# Side-chain replacements in a minibinder against Campylobacter pyridoxamine 5'-phosphate oxidase

The target was pyridoxamine 5'-phosphate oxidase from Campylobacter. Its site combined a largely hydrophobic helix and the following loop with neighbouring strands.

Target sequence: MQNLDSIQNEMDFFINSFKSLFIASFSSHPVASYAPFIKENDSFYICISSVAEHFEAIRSNSDKISIMFLEDESSASTVFARKRASFRVKATFFENEPRDELFDKFQAKFKDEPVLEIIKNMLDFHIVKLDVLEGRFVKGFGKAYSTDGLKVVSHIAKSHIKNI

Starting binder, 64 residues: MRRRSSNRKLSKSEIERLARELVRIIRDNSGDEDKVLEELKKLGKEYGLSDKFVDQLFNAVFFI

Predicted starting complex, target first:
């Protein structure tokens, strides 16, 4: 047994320790950014401003997005083996979804951030659903795993030999 | 409370009015970040908001 249930729990715990995630999106060029997020069921939801640079990249190229959760450098034993989870995602912008309900969930996660009470009432701020297509969880040297959606499905035995 | 410098609790109606004014400021001045920041500072004084809170709003609008 590959003990994938244990790895699944470890990845879930790791992801749940974050308040924001890194975003790679695409306009006429790659765009690196971040956003605060919540996780609901098997989807991520981010809160982004229509004025910010990454908004148009995320909206216009909604199927060309990756996200990453990356261990802080100060927490890592070495920068050459930082724990991380990265995913290819598809973005969906809400027009008819319960925006207020999702903002309530953001406020519950970020209860020490009073700016959210103002942001919730500003139409410039959008909650965007990120559906996870596939990804990787790397927890150390030789300890990389692939995912289907958010489900850990296999160990990547030797990345340069077996999976290429 | 770590946030005592900005601890005036706004009523629901004050929050809604503040949000409408912020949307207007951004709409009317979106190509001029210096002007938006200046208008946000004026609005912050009107509502008794700290400079730190105003900075958070400004950064959220343009960078998140």
């Amino acid at each position: 047994m590959q003990n994938l249930d244990s790895i699944q729990n470890e990845m879930d715990f790791f992801i749940n320790s974050f308040k924001s995630l890194f975003i790679a999106s695409f306009s006429s060029h790659p765009v690196a950014s971040y956003a605060p997020f919540i996780k609901e069921n098997d989807s991520f939801y981010i809160c982004i401003s229509s004025v910010a640079e990454h908004f148009e990249a995320i909206r216009s190229n909604s199927d060309k997005i990756s996200i990453m959760f990356l261990e802080d450098e100060s927490s890592a034993s070495t920068v050459f083996a930082r724990k991380r989870a990265s995913f290819r995602v598809k973005a969906t912008f809400f027009e008819n979804e319960p925006r207020d309900e999702l903002f309530d969930k953001f406020q519950a996660k970020f209860k020490d951030e009073p700016v959210l009470e103002i942001i919730k009432n500003m139409l410039d701020f959008h909650i965007v659903k990120l559906d996870v297509l596939e990804g990787r969880f790397v927890k150390g040297f030789g300890k990389a795993y692939s995912t289907d959606g958010l489900k850990v499905v296999s160990h990547i035995a030797k990345s340069h030999i077996k999976n290429i | 409370m770590r946030r005592r410098s900005s601890n005036r609790k706004l009523s629901k109606s004050e929050i809604e009015r503040l949000a409408r004014e912020l949307v207007r400021i951004i709409r009317d001045n979106s190509g001029d970040e210096d002007k938006v920041l200046e208008e946000l500072k004026k609005l912050g004084k009107e509502y008794g908001l700290s400079d730190k809170f105003v900075d958070q709003l400004f950064n959220a609008v343009f960078f998140i």

The binder's first helix lay against target Glu117, Ile118, Asn121 and Met122. Its third helix ran from target Pro114 and Val115 to Phe125 and Val51, and its C-terminal backbone hydrogen-bonded to target Ser49 and His54.

All structures and effects on binding came from computational prediction, not from experiment. Each trial altered the baseline, the best binder up to that point, and was compared with it.

## Trial 1: glutamate in place of Val61, leucine in place of Phe62

Predicted binding was much weaker with these replacements. Both original residues had touched target Val51, and Val61 also met target Phe125. The variant could not be placed reliably, but a carboxylate in this nonpolar patch was a plausible cause.

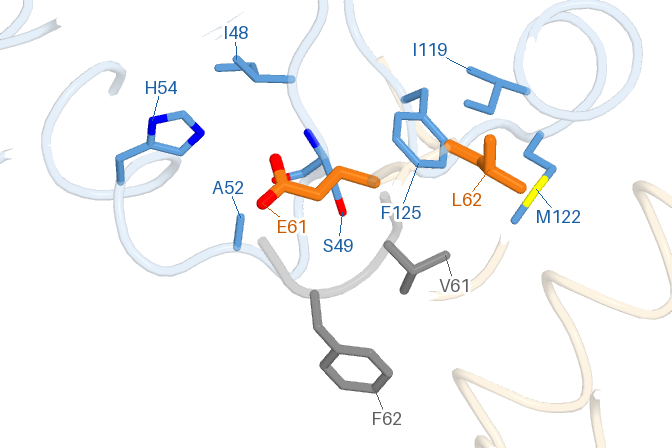
Glutamate 61 and leucine 62 laid onto the earlier pose near target Ser49, Met122 and Phe125, with old side chains gray, new ones orange and target residues blue. Dashes in these pictures mark polar contacts in a single prediction; the discussion ignores those that don't recur across predictions.

## Trial 2: isoleucine in place of Leu22

This replacement was predicted to strengthen binding and entered the baseline. Both isomers rested against target Met122, so branching nearer the backbone may have improved the fit to the same partner.

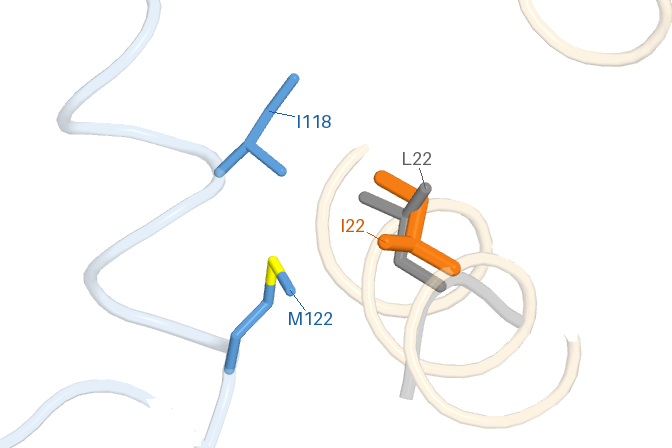
Isoleucine in place of Leu22, with target Ile118 and Met122.

## Trial 3: leucine in place of Val23

The modelled interaction got weaker, and valine stayed. Valine had packed against target Met122, whereas leucine only grazed target Asp124. A longer nonpolar side chain may have fitted poorly beside this acidic loop residue.

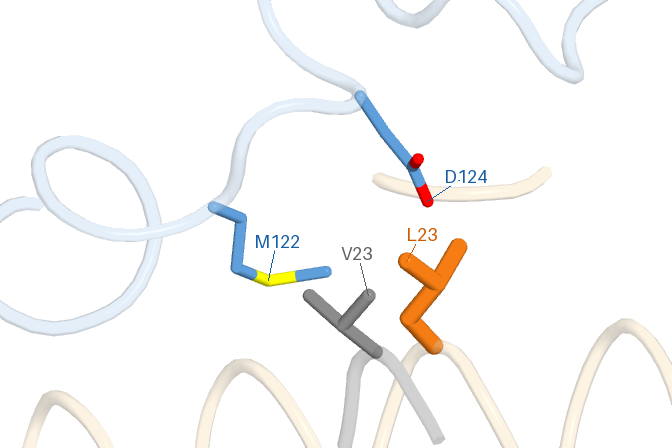
Leucine in place of Val23, with target Met122 and Asp124.

## Trial 4: valine in place of Ile15, alanine in place of Val61

Together these replacements weakened predicted binding and were dropped. Valine 15 kept target Glu117 and added Ile118 and Asn121. Alanine 61 retained the backbone hydrogen bond to target Ser49 and contact with Phe125 but no longer reached Val51, a loss that may have outweighed those additions.

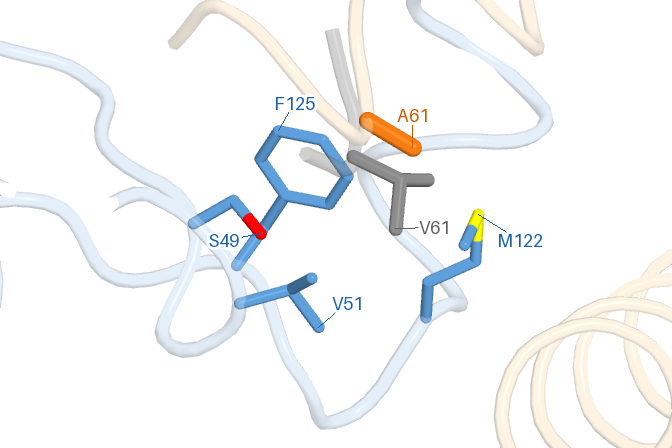
Alanine in place of Val61, with target Ser49, Val51 and Phe125.

## Trial 5: glycine in place of Arg4

Predicted binding was essentially unchanged, so arginine remained. Neither residue made a persistent contact with the target from this loop position.

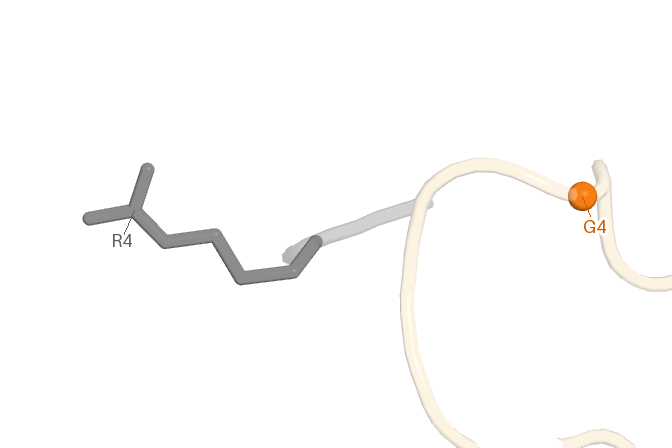
Glycine in place of Arg4, with the old binder laid onto the new pose and no target residue near enough to draw.

## Trial 6: alanine in place of Val61, glutamine in place of Ile64

The pair made the modelled interaction much weaker and was rejected. Ile64 had lain against target Tyr34, Ala35 and Pro36. Glutamine met target Tyr34, Ile48 and His54, hydrogen-bonding to His54 and the Cys47 backbone. Both binder positions lost their backbone bonds to target Ser49, and alanine lost target Val51. The new polar contacts apparently did not compensate.

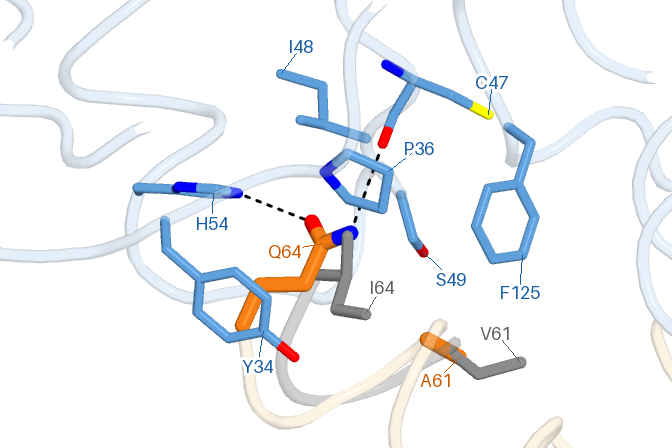
Alanine 61 and glutamine 64, with target Tyr34, Cys47, Ser49 and His54.

## Trial 7: leucine in place of Ala19, glutamate in place of Phe53

Binding was predicted to be far weaker, and the baseline stood. Ala19 had touched target Asn121, while Phe53 covered target Pro114, Val115 and Ile118. No dependable arrangement emerged; crowding at 19 or charge on a hydrophobic surface could have been responsible.

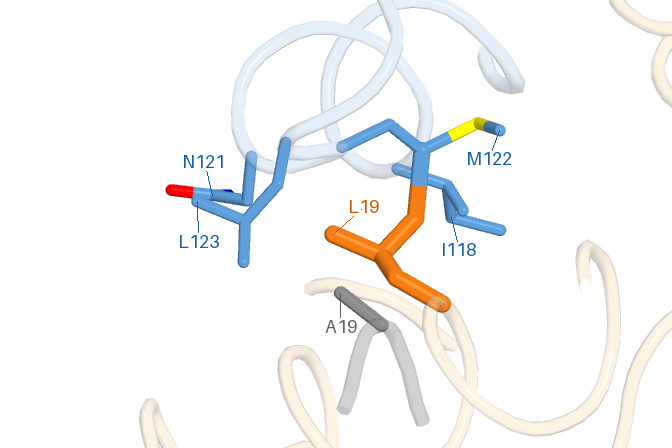
Leucine in place of Ala19, with target Ile118, Asn121 and Met122.

## Trial 8: tyrosine in place of both Val23 and Phe53

With these tyrosines, predicted binding was weaker, and neither was kept. Position 23 shifted from target Met122 to Asp124. Tyrosine 53 preserved phenylalanine's partners, although binder Leu57 lost target Val115. Excess bulk at 23 would agree with trial 3, but either replacement could have contributed.

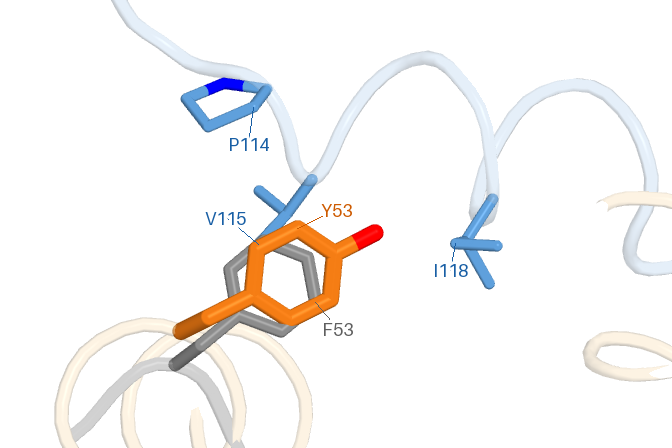
Tyrosine in place of Phe53, with target Pro114, Val115 and Ile118.

## Trial 9: isoleucine in place of Phe53, phenylalanine in place of Leu57

This combination was predicted to weaken binding greatly and was discarded. The original residues had shared target Val115 and Ile118, whereas the variant's placement was uncertain. Since both replacements were hydrophobic, shape probably mattered as well as nonpolar character.

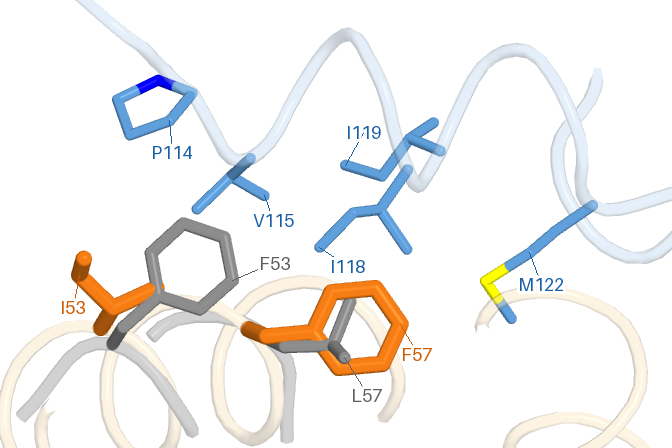
Isoleucine 53 and phenylalanine 57, with target Val115, Ile118 and Ile119.

## Trial 10: histidine in place of Asn7

The modelled interaction stayed about as strong, and the replacement was not adopted. Asparagine had no stable partner, while histidine reached target Pro114. This peripheral loop contact seemed to add little.

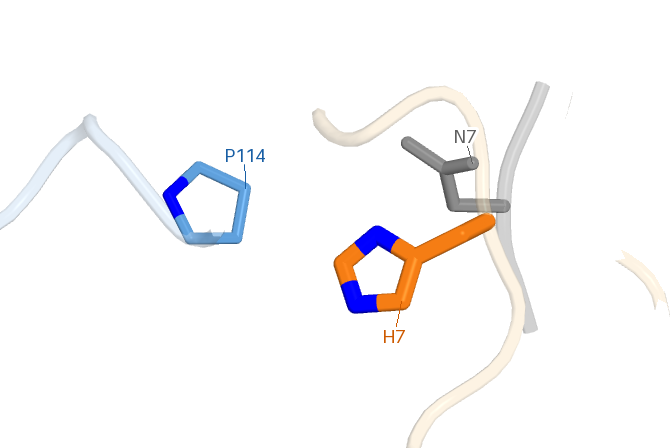
Histidine in place of Asn7, with target Pro114.

## Trial 11: aspartate in place of Ile26

Predicted binding became far weaker, so isoleucine was retained. It had only brushed target Val51, Met122 and Asp124, yet the variant lacked a well-defined binding position. Aspartate may have repelled target Asp124 or destabilized the binder's own helical packing.

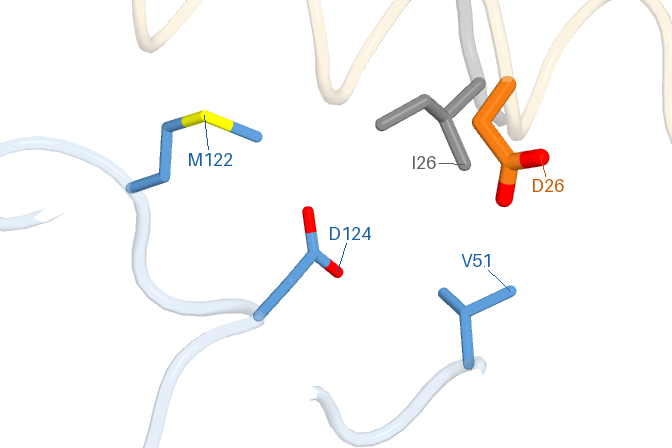
Aspartate in place of Ile26, laid onto the earlier pose beside target Val51, Met122 and Asp124.

## Trial 12: leucine in place of Ala19, methionine in place of Phe53

These replacements sharply weakened the modelled interaction and were dropped. No trustworthy complex showed what became of the contacts with target Asn121, Pro114, Val115 and Ile118. Leucine 19 recurred from trial 7, suggesting crowding, but both trials also removed the ring at 53.

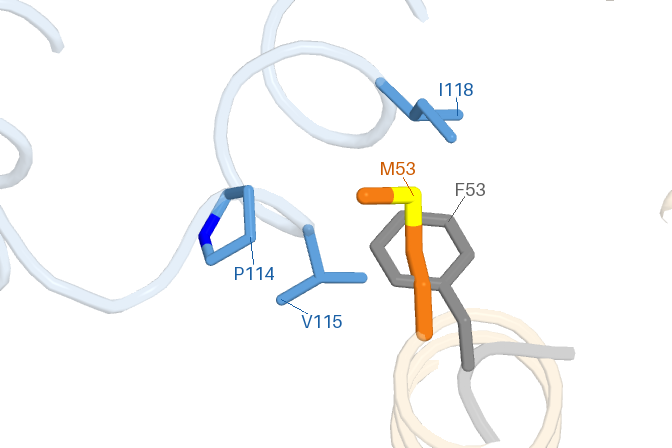
Methionine in place of Phe53, with target Pro114, Val115 and Ile118.

## Trial 13: tyrosine in place of Phe53, threonine in place of Val61

The pair was predicted to weaken binding, leaving the baseline intact. Tyrosine again kept the ring's contacts. Threonine held target Ser49 and Val51 but lost Phe125. It resembles valine with a hydroxyl replacing a methyl group, which may have suited that aromatic neighbour less well.

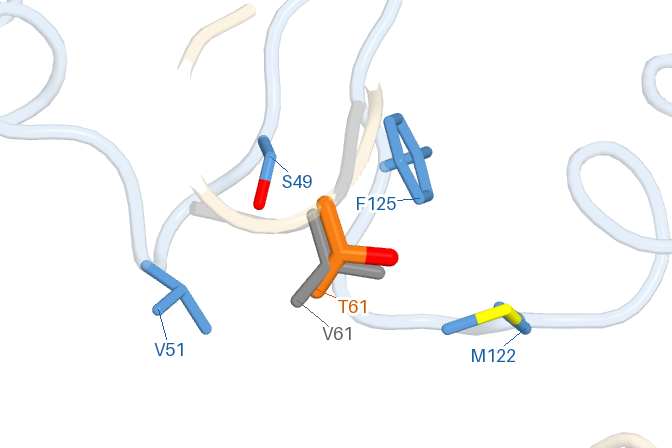
Threonine in place of Val61, with target Ser49, Val51 and Phe125.

## Trial 14: isoleucine in place of Gln56, tyrosine in place of Phe62

Predicted binding was stronger, and both replacements joined the baseline. Glutamine had made no lasting contact, whereas isoleucine met target Val115. Tyrosine, like phenylalanine, lay against target Val51. The added hydrophobic packing was a plausible explanation, though neither replacement was tested alone.

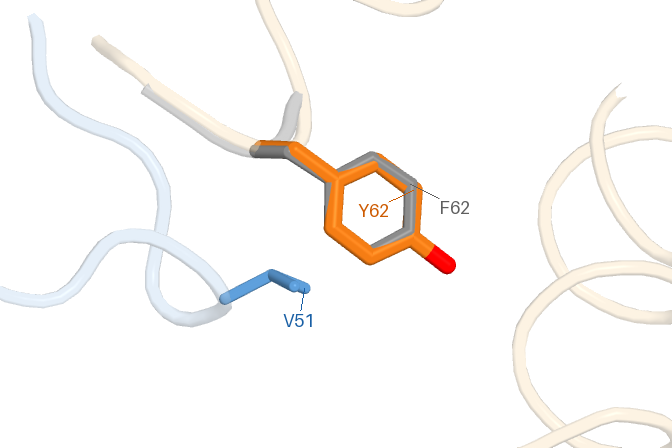
Tyrosine in place of Phe62, with target Val51.

## Trial 15: phenylalanine in place of Tyr62, glutamine in place of Ile64

These replacements left predicted binding about the same and were not carried forward. Position 62 still met target Val51, but glutamine kept only target Tyr34, losing the terminal hydrogen bonds. Binder Val61 lost target Ser49 and Val51, and binder Ala60 lost target Phe125. Meanwhile, binder Ile15, Ala19 and Ile26 gained target Ile118, Met122 and Val51, respectively, perhaps offsetting the losses.

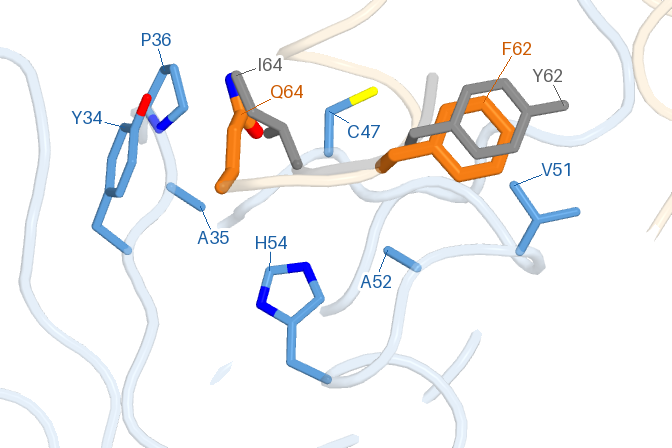
Phenylalanine 62 and glutamine 64, with target Tyr34, Pro36, Val51 and His54.

## Trial 16: tryptophan in place of Leu18, arginine in place of Val23

The modelled interaction got much weaker, and the baseline was retained. Tryptophan kept target Ile118, while position 23 moved from target Met122 to Leu123. Although binder Ile15 gained contacts, the larger side chains may have been difficult to accommodate.

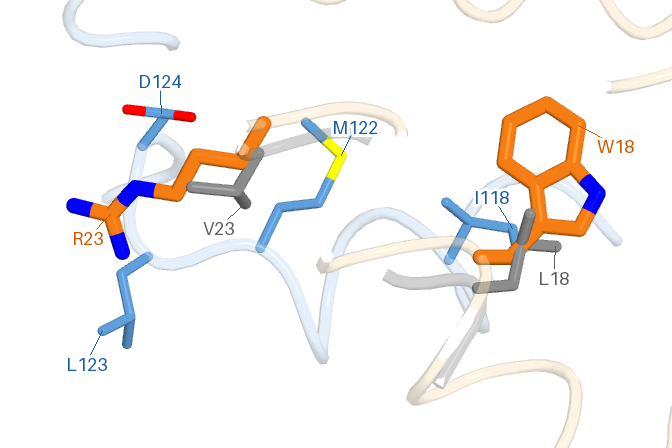
Tryptophan 18 and arginine 23, with target Ile118, Met122 and Leu123.

## Trial 17: asparagine in place of Ile22, serine in place of Val23

This pair was predicted to strengthen binding and was kept. Asparagine maintained contact with target Met122, while serine exchanged that contact for a hydrogen bond to target Asp124. Binder Ile15 gained target Ile118 and Asn121, and binder Ala19 gained target Met122. A small hydroxyl-bearing residue plausibly suited the carboxylate and let the helix settle, although the replacements were not separated.

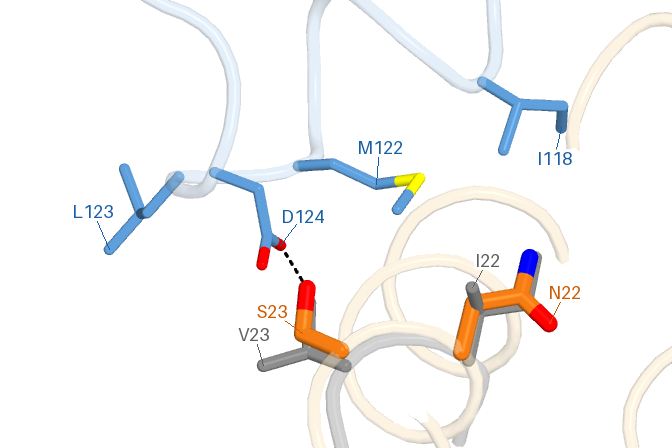
Asparagine 22 and serine 23, with target Ile118, Met122 and Asp124.

## The resulting design and what the predictions favored

The best design came from trial 17 and differed from the start by Asn22, Ser23, Ile56 and Tyr62. Its predicted binding was far stronger than the starting binder's, and its interface was modelled with confidence.

Final sequence: MRRRSSNRKLSKSEIERLARENSRIIRDNSGDEDKVLEELKKLGKEYGLSDKFVDILFNAVYFI

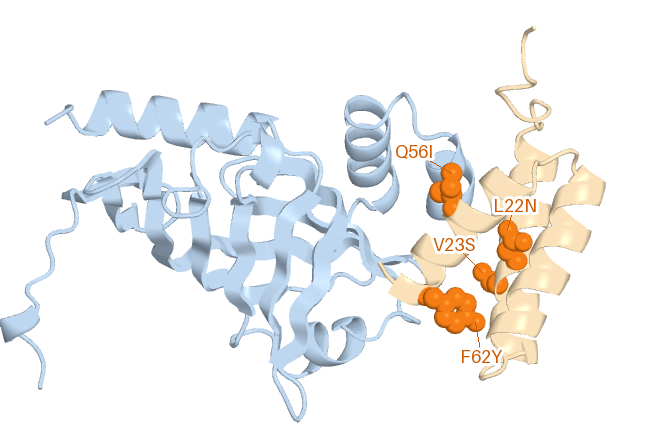
The whole final complex, with the target pale blue, the binder pale orange and side chains differing from the start as orange spheres.

Along the target helix, the predictions favored closely fitted hydrophobic side chains: binder Phe53 over target Pro114, Val115 and Ile118, supported by binder Ile15, Leu18, Ile56 and Leu57. Near target Met122 and Asp124, they favored a small residue at 19 and asparagine at 22 paired with a small hydrogen-bond donor at 23.

At the C-terminus, the preferred arrangement had nonpolar Val61 against target Val51 and Phe125, an aromatic residue at 62, and Ile64 against target Tyr34 and Pro36. Backbone hydrogen bonds to target Ser49 accompanied this packing, although one variant lost them without a net predicted cost.

The predictions disfavored aspartate at 26 and extra bulk at 23. Evidence from paired replacements alone also argued against enlarging 18 or 19, replacing Phe53, or making 61 smaller, polar or charged.